The target is bacterial 6-carboxy-5,6,7,8-tetrahydropterin synthase.

Target sequence: MEIYKDFSFDSAHFLPHVPEGHKCKNMHGHTYRLRVFVKGERHPHLGWIMDFKELKDIINPLIDQLDHKLINDIKGLENPTAENITVWIWDNIKPLLSNLSKIELYETPTTGVIYNGE

Starting minibinder sequence: SEKKFLSLVELMRKMPKENGNDPDTVGFLYRLLKKTHIDKLPKGLEFDPDDNLDEVYEFFQKLIKKYQ

Folding the sequences together gives this model.
Amino acid sequence: MEIYKDFSFDSAHFLPHVPEGHKCKNMHGHTYRLRVFVKGERHPHLGWIMDFKELKDIINPLIDQLDHKLINDIKGLENPTAENITVWIWDNIKPLLSNLSKIELYETPTTGVIYNGE
Amino acid sequence: SEKKFLSLVELMRKMPKENGNDPDTVGFLYRLLKKTHIDKLPKGLEFDPDDNLDEVYEFFQKLIKKYQ
């Protein structure tokens, strides 16, 4: 059984390695949506896999590092493609959330990355 | 919050010196300012890239200078 919680952040980025004249070489921004999945069994007494508030409290500090920021200024995100941002997010969450099973990062309502650590 | 507003002004400061008045850059920053800090927008300043792109860009330059 998986549960999830959605998060949002507004960030600017540019892609330094795309060809000259490519629009993504210029600074632009997105409202990113992040879905964080946790896999487990229901607690036999509490009936949940985990408290959604606990999940929120684990992830929100990472959201605060991204929100209202130029992502290129973050160490390890100098080339901030959606894929690279997704892997960076995973690598920062996984040590704090051992039952993290999947994340989804959407740059637009119709485009996103699905990642499960592999 | 005032911390998030100052982060937004810092983001405005990172606009490229060349092509900084790009409609997508200015449009994103305008929408973020309106979404999160509408009290900082001049009344009646609506973003239209075909009409007032340079006016909105110059307003951002004033914010950058004010909050150095």
């Amino acid at each position: 059984m998986e549960i999830y919680k959605d998060f949002s952040f507004d960030s600017a980025h540019f892609l330094p390695h795309v060809p000259e004249g490519h629009k993504c070489k210029n600074m632009h921004g997105h409202t990113y949506r992040l879905r964080v999945f946790v896999k487990g069994e229901r607690h036999p007494h509490l009936g949940w896999i985990m408290d959604f508030k606990e999940l929120k409290d684990i992830i929100n500090p990472l959201i605060d590092q991204l929100d209202h920021k130029l992502i290129n200024d973050i160490k390890g995100l100098e080339n901030p493609t959606a894929e690279n941002i997704t892997v960076w997010i995973w690598d920062n969450i996984k040590p704090l959330l051992s039952n993290l099973s999947k994340i989804e990062l959407y740059e637009t309502p119709t485009t996103g990355v699905i990642y499960n650590g592999e | 919050s005032e911390k998030k507003f100052l982060s937004l002004v810092e983001l405005m400061r990172k606009m490229p010196k060349e092509n900084g008045n790009d409609p997508d850059t200015v449009g994103f920053l305008y929408r973020l300012l309106k979404k999160t800090h509408i009290d900082k927008l001049p009344k009646g300043l609506e973003f239209d890239p075909d009409d007032n792109l340079d006016e909105v860009y110059e307003f951002f330059q004033k914010l950058i200078k004010k909050y150095q």

All structures and effects on binding described here are computed predictions, not measurements.

## Candidate 1

Mutating Thr36 to Leu in helix 2 of the starting binder is predicted to diminish binding. The threonine rests against target His68 and forms a hydrogen bond with it, whereas the leucine only grazes that residue. Leucine has no hydroxyl group, so the loss may reflect a preference for a polar side chain here.

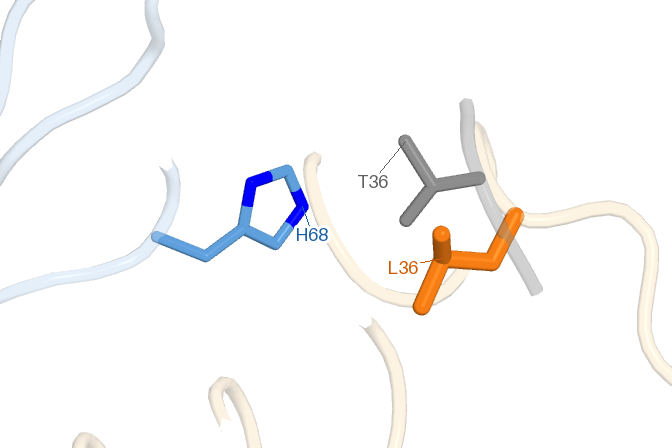
Thr36 to Leu beside target His68, with the old side chain in gray, the new one in orange and the target in blue. These views use one predicted model apiece and draw its polar contacts as dashes; a bond that most other predictions lack is treated as absent in the text.

## Candidate 2

His37 to Glu, in the binder loop after helix 2, is predicted to destabilize the complex greatly. The histidine makes only marginal contact with target His68, and the variant cannot be placed reliably on the target. The contacts do not explain so large an effect.

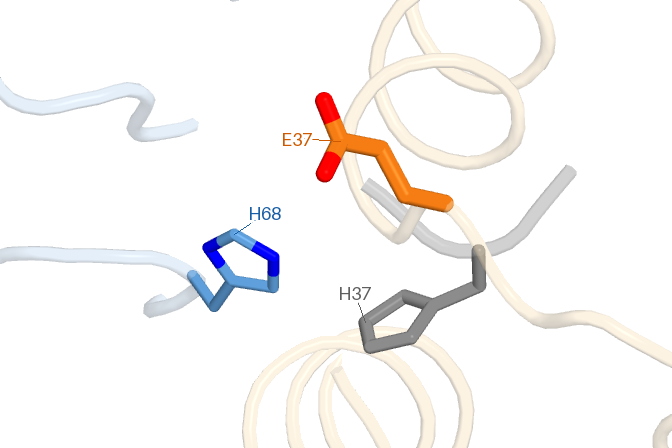
His37 to Glu near target His68, with the variant superimposed on the earlier design's pose.

## Candidate 3

Together, Ser7 to Asn and Lys14 to Tyr in binder helix 1 are predicted to diminish binding. Asn7 lies against target His68 and Lys69, which the serine scarcely reaches. Tyr14 keeps the lysine's contact with target Leu70 and adds Met27, but gives up the salt bridge to Asp73. Binder Leu11 and Phe28 also lose contact with target Met27 and Ala12, respectively. The missing charge pair is a plausible cost, although neither mutation is tested alone.

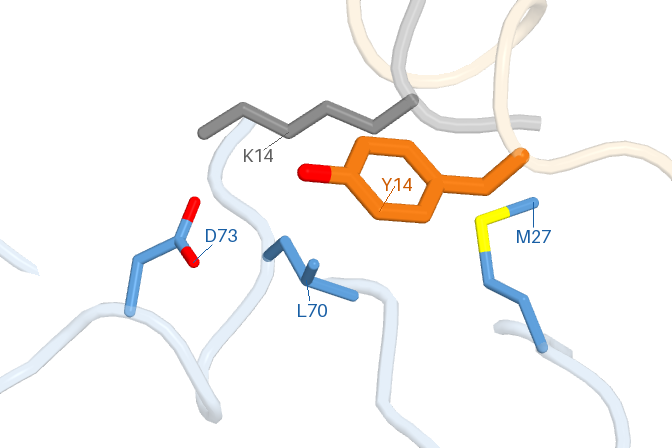
Lys14 to Tyr with target Met27, Leu70 and Asp73.

## Candidate 4

Two mutations in binder helix 2, Phe28 to Leu and Thr36 to Trp, are predicted to destabilize the complex severely. In the starting design, the Phe28 ring covers target Asp10, Ser11, Ala12, Gly29 and His30, while Thr36 hydrogen bonds to target His68. The variant has no dependable binding arrangement. Reduced coverage of the target's strands, a bulky indole at position 36, or both could be responsible. The starting sequence remains the best design so far.

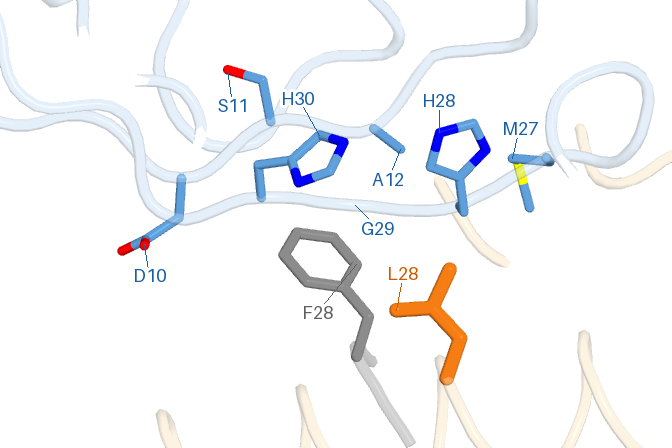
Phe28 to Leu among target residues including Asp10, Ser11, Ala12, Gly29 and His30.

## Candidate 5

Changing binder Thr36 to Asp is predicted to boost binding. The aspartate gives up the threonine's direct contacts with target His68 and sits near the like charge of target Asp10, but neighboring binder His37 gains a hydrogen bond to His68. A small polar residue may help the end of helix 2 settle against that histidine, outweighing the repulsion. Asp36 is carried forward.

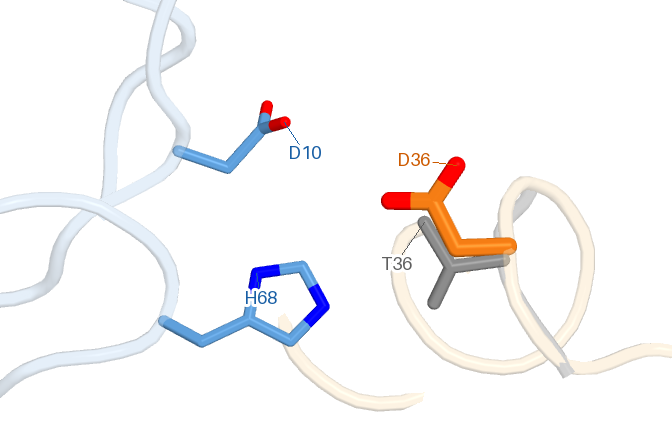
Thr36 to Asp with target Asp10 and His68.

## Candidate 6

With Asp36 in place, Pro16 to Phe in binder helix 1 is predicted to stabilize the complex. The proline touches target Met27, yet the phenylalanine has no consistent partner on the target. Instead, binder Leu8 gains contact with target His68, and binder Met15 with target Ala12 and Met27. Binder Leu11 releases those last two residues, and binder Thr25 loses its hydrogen bond to the Met27 backbone.

Proline lacks the amide hydrogen that a regular helix needs, so the benefit may come from reseating helix 1 more than from the new ring. Phe16 joins the best design so far.

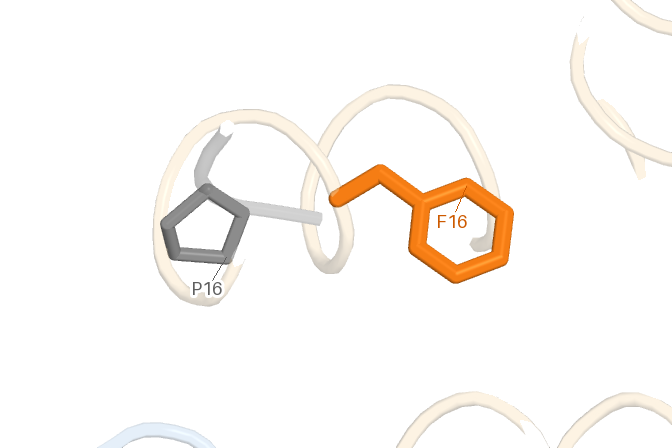
Pro16 to Phe, with the previous binder superimposed on the new pose and no target residue near enough to draw.

## Candidate 7

Leu11 to Tyr in binder helix 1 is predicted to diminish binding sharply. Leucine fits against target His68 and Leu70, while tyrosine meets Met27, Lys69 and Leu70. Binder Lys14 trades its contact with target Leu70 and its salt bridge to Asp73 for contact with Met27. Binder Glu18 exchanges packing against target Met27 for a hydrogen bond to its backbone and contact with Asn26. The larger ring appears to push its neighbors out of more favorable arrangements, and Leu11 is kept.

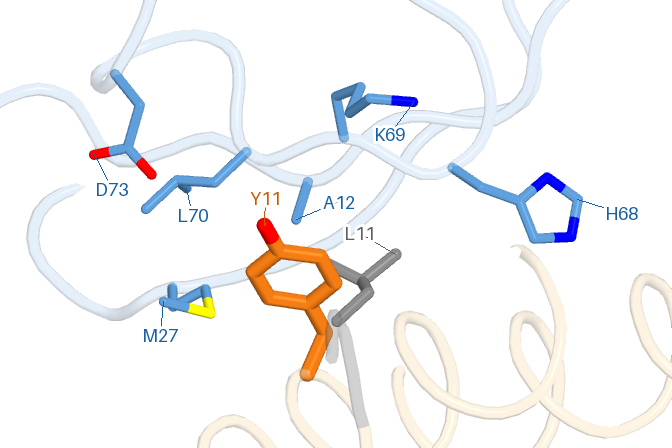
Leu11 to Tyr amid target Ala12, Met27, His68, Lys69, Leu70 and Asp73.

## Candidate 8

In binder helix 2, Leu32 to Glu is predicted to destabilize the complex substantially. Leucine spans target Asp10 and His68, but glutamate retains only Asp10, bringing two negative charges together. The hydrogen bond from binder His37 to target His68 disappears, although binder Lys4 gains a backbone hydrogen bond there. Repulsion and lost nonpolar packing are likely causes, and the mutation is dropped.

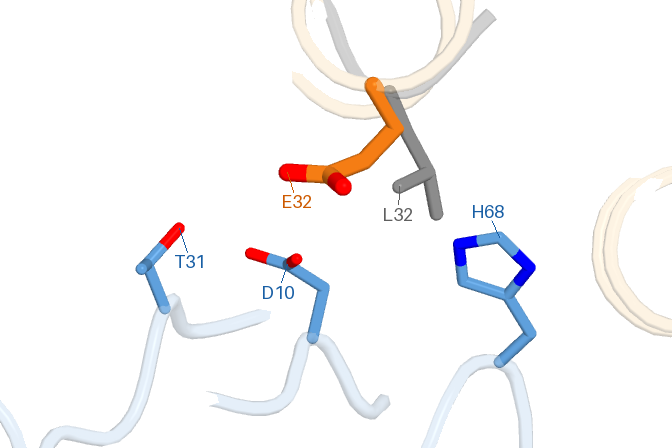
Leu32 to Glu alongside target Asp10, Thr31 and His68.

## Candidate 9

Combining Asn19 to Phe with Phe28 to Lys in the binder is predicted to diminish binding greatly. In the best design so far, Asn19 in helix 1 hydrogen bonds to the backbone of target Met27, and Phe28 lies over target Asp10, Gly29 and His30. The mutations remove both the amide and the flat ring that make these contacts. No trustworthy model of the new complex emerges, so their separate effects are unresolved.

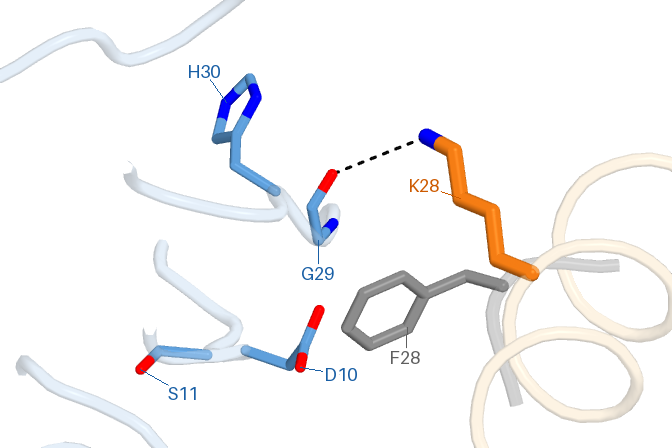
Phe28 to Lys with target Asp10, Ser11, Gly29 and His30.

## Candidate 10

The binder mutations Phe28 to Asn and His37 to Arg are jointly predicted to destabilize the complex severely. Asparagine offers the target's strands much less surface than phenylalanine, and the long, charged arginine replaces a hydrogen bond partner of target His68. Either change could matter, but the variant's placement is too uncertain to assign new contacts. Neither is retained.

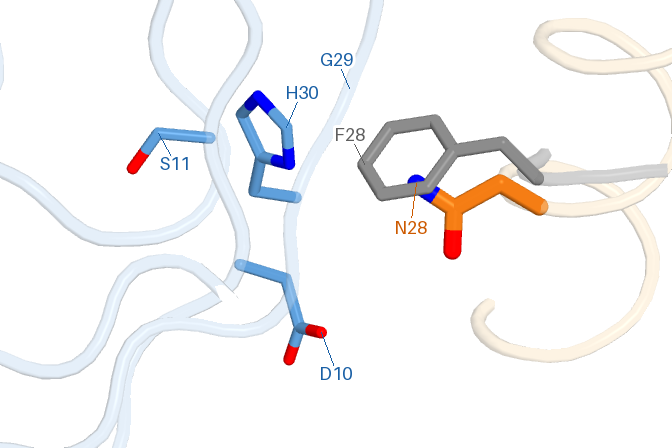
Phe28 to Asn, overlaid on the earlier design's pose, with target Asp10, Ser11, Gly29 and His30.

## Candidate 11

Glu18 to Ala in binder helix 1, paired with Leu32 to Val in helix 2, is predicted to boost binding. Both shorter side chains keep their target partners: Met27 for Ala18, and Asp10 and His68 for Val32. Target His68 gains a backbone hydrogen bond with binder Lys4 and now hydrogen bonds to binder Asp36 instead of His37. Binder Leu11 also reaches target Lys69.

Smaller residues may let the helices sit more snugly, though the gain cannot be assigned to either mutation. Both are carried forward with Phe16 and Asp36.

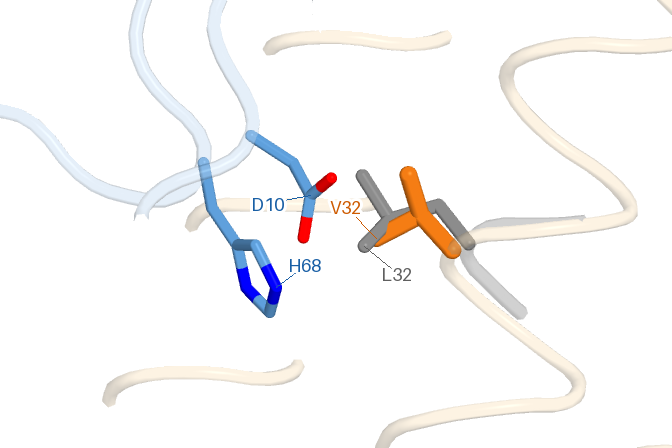
Leu32 to Val with target Asp10 and His68.

## Candidate 12

Mutating binder Met15 to Tyr and His37 to Thr is predicted to diminish binding steeply. Tyr15 preserves the methionine's contacts with target Ala12, Met27 and His28 and adds a hydrogen bond to the Gly29 backbone. Thr37, however, does not maintain the histidine's contact with target His68. Binder Lys4 loses its salt bridge to target Asp64, while binder Leu11 and Phe28 part from target Lys69 and Ser11, respectively. One added hydrogen bond apparently cannot offset these scattered losses, and the pair is discarded.

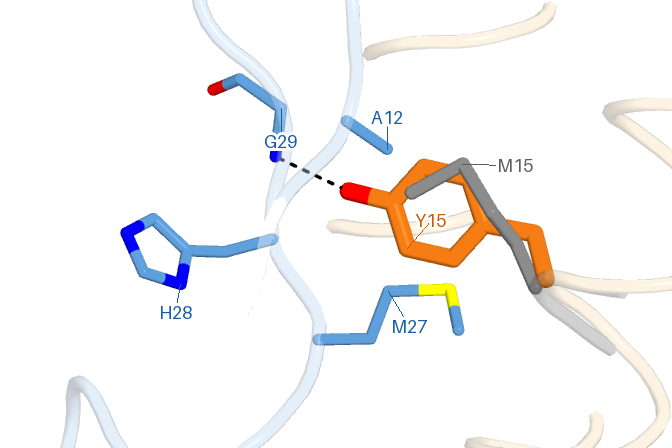
Met15 to Tyr beside target Ala12, Met27, His28 and Gly29.

## Candidate 13

Within binder helix 1, Leu8 to Val and Ala18 to Met are predicted to destabilize the complex greatly. Val8 still meets target His68, but Met18 only brushes target Met27 despite its length. His68 loses its backbone hydrogen bond with binder Ser7 and its packing with binder Asp36 and His37, while binder Lys35 gains a hydrogen bond to target Ser8. The two size changes together seem to loosen the fit around His68.

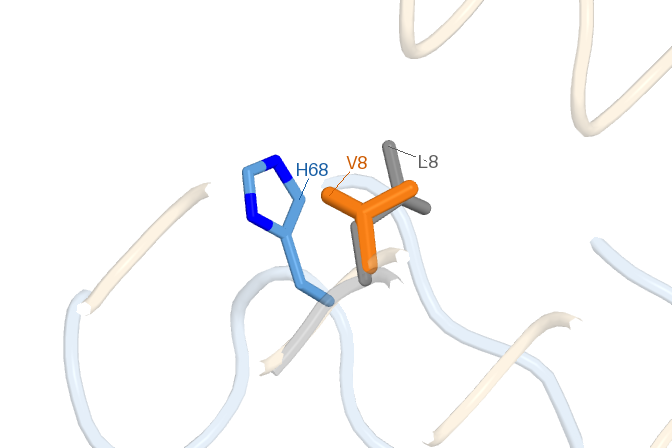
Leu8 to Val next to target His68.

## Candidate 14

On its own, binder Ala18 to Leu is predicted to diminish binding sharply. Both residues lie against target Met27, and no other contact changes, so the contacts offer no explanation. Limited room at position 18 is a possible reading, consistent with the paired mutations that placed alanine and methionine here. Ala18 stays.

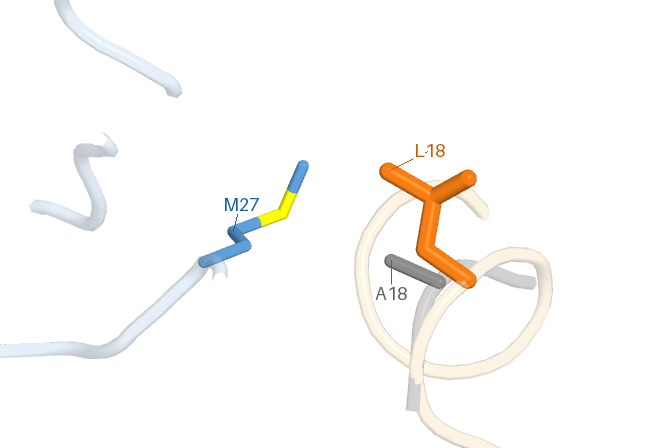
Ala18 to Leu beside target Met27.

## Candidate 15

Pro49 to Lys, in a binder loop, is predicted to leave binding essentially unchanged. Neither residue makes lasting contact with the target, which probably explains why a change in both charge and backbone flexibility is tolerated. The best design so far keeps Pro49.

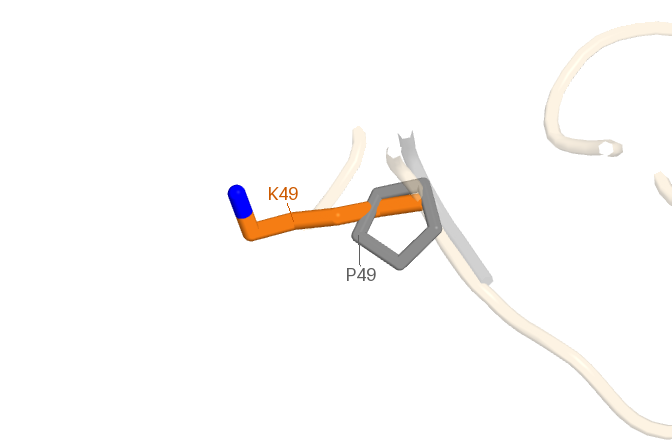
Pro49 to Lys, with no target residue close enough to show.

## Candidate 16

Changing binder Asp36 to Ile is predicted to destabilize the complex. Isoleucine still touches target His68 and removes a negative charge near target Asp10 and Asp67, but it cannot make the aspartate's hydrogen bond to His68. Binder Val32 and His37 also lose contact with that histidine. As with the earlier leucine, polarity seems more useful here than extra hydrophobic surface.

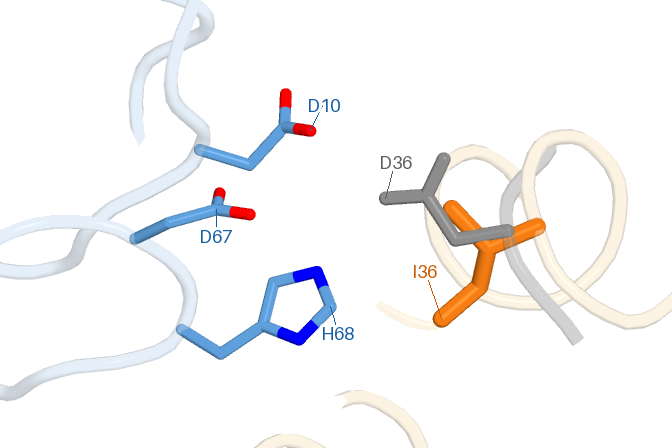
Asp36 to Ile with target Asp10, Asp67 and His68.

## Candidate 17

As a single mutation, binder Phe28 to Asn is predicted to diminish binding greatly. The ring spans target Asp10, Ser11, Gly29 and His30, whereas asparagine reaches only Gly29. Binder Ser7 also loses its hydrogen bond to the backbone of target His68. This candidate isolates position 28 and suggests that broad coverage of the strands matters, with the target glycine perhaps leaving room for a ring to lie close.

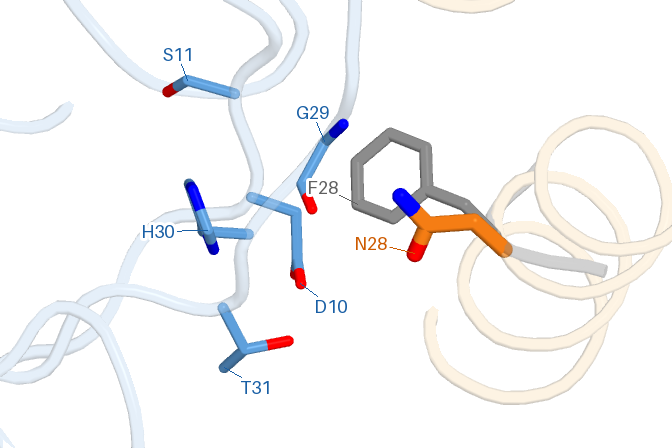
Phe28 to Asn with target Asp10, Ser11, Gly29, His30 and Thr31.

## Final design and target preferences

Candidate 11 is the best design overall. It carries Pro16 to Phe, Glu18 to Ala, Leu32 to Val and Thr36 to Asp, which together are predicted to boost binding greatly over the start, and its interface is modelled with confidence.

Final sequence: SEKKFLSLVELMRKMFKANGNDPDTVGFLYRVLKKDHIDKLPKGLEFDPDDNLDEVYEFFQKLIKKYQ

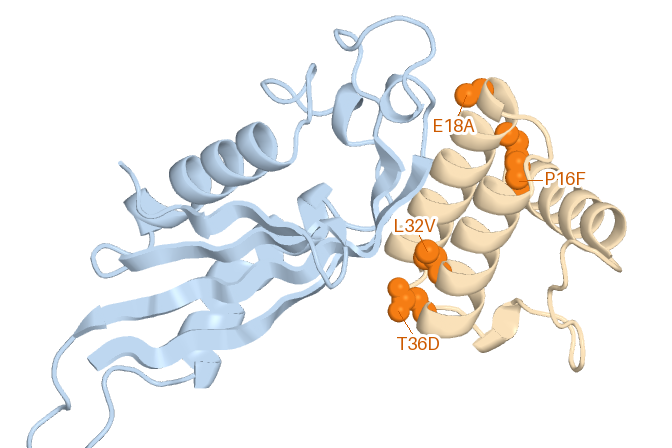
The final complex, with the target in pale blue, the binder in pale orange and the side chains that differ from the start as orange spheres.

The predictions favor a binder whose first helix, free of proline at position 16, runs along the target loops containing Met27 and His68. Positive charges on binder Lys4 and Lys14 complement the target's acids, with Lys4 meeting Asp64 and Asp67, and Lys14 meeting Asp73. Binder Leu8, Leu11, Met15 and a small Ala18 supply nonpolar packing, while the polar Ser7 and Asn19 hydrogen bond to the target backbone.

On the binder's second helix, the models favor an aromatic Phe28 across the target's strands, a compact nonpolar residue at position 32, and Lys35 paired with target Asp10. A small polar residue at binder position 36, with aspartate the best of those tried, joins His37 against target His68.

The substitutions that the predictions most clearly disfavor in the binder are tyrosine at position 11, leucine at 18, asparagine at 28, glutamate at 32 or 37 and, less severely, leucine or isoleucine at 36. Overall, they favor side chains sized to preserve the salt bridges and the contacts around target His68 over larger ones that add a local contact at their neighbors' expense.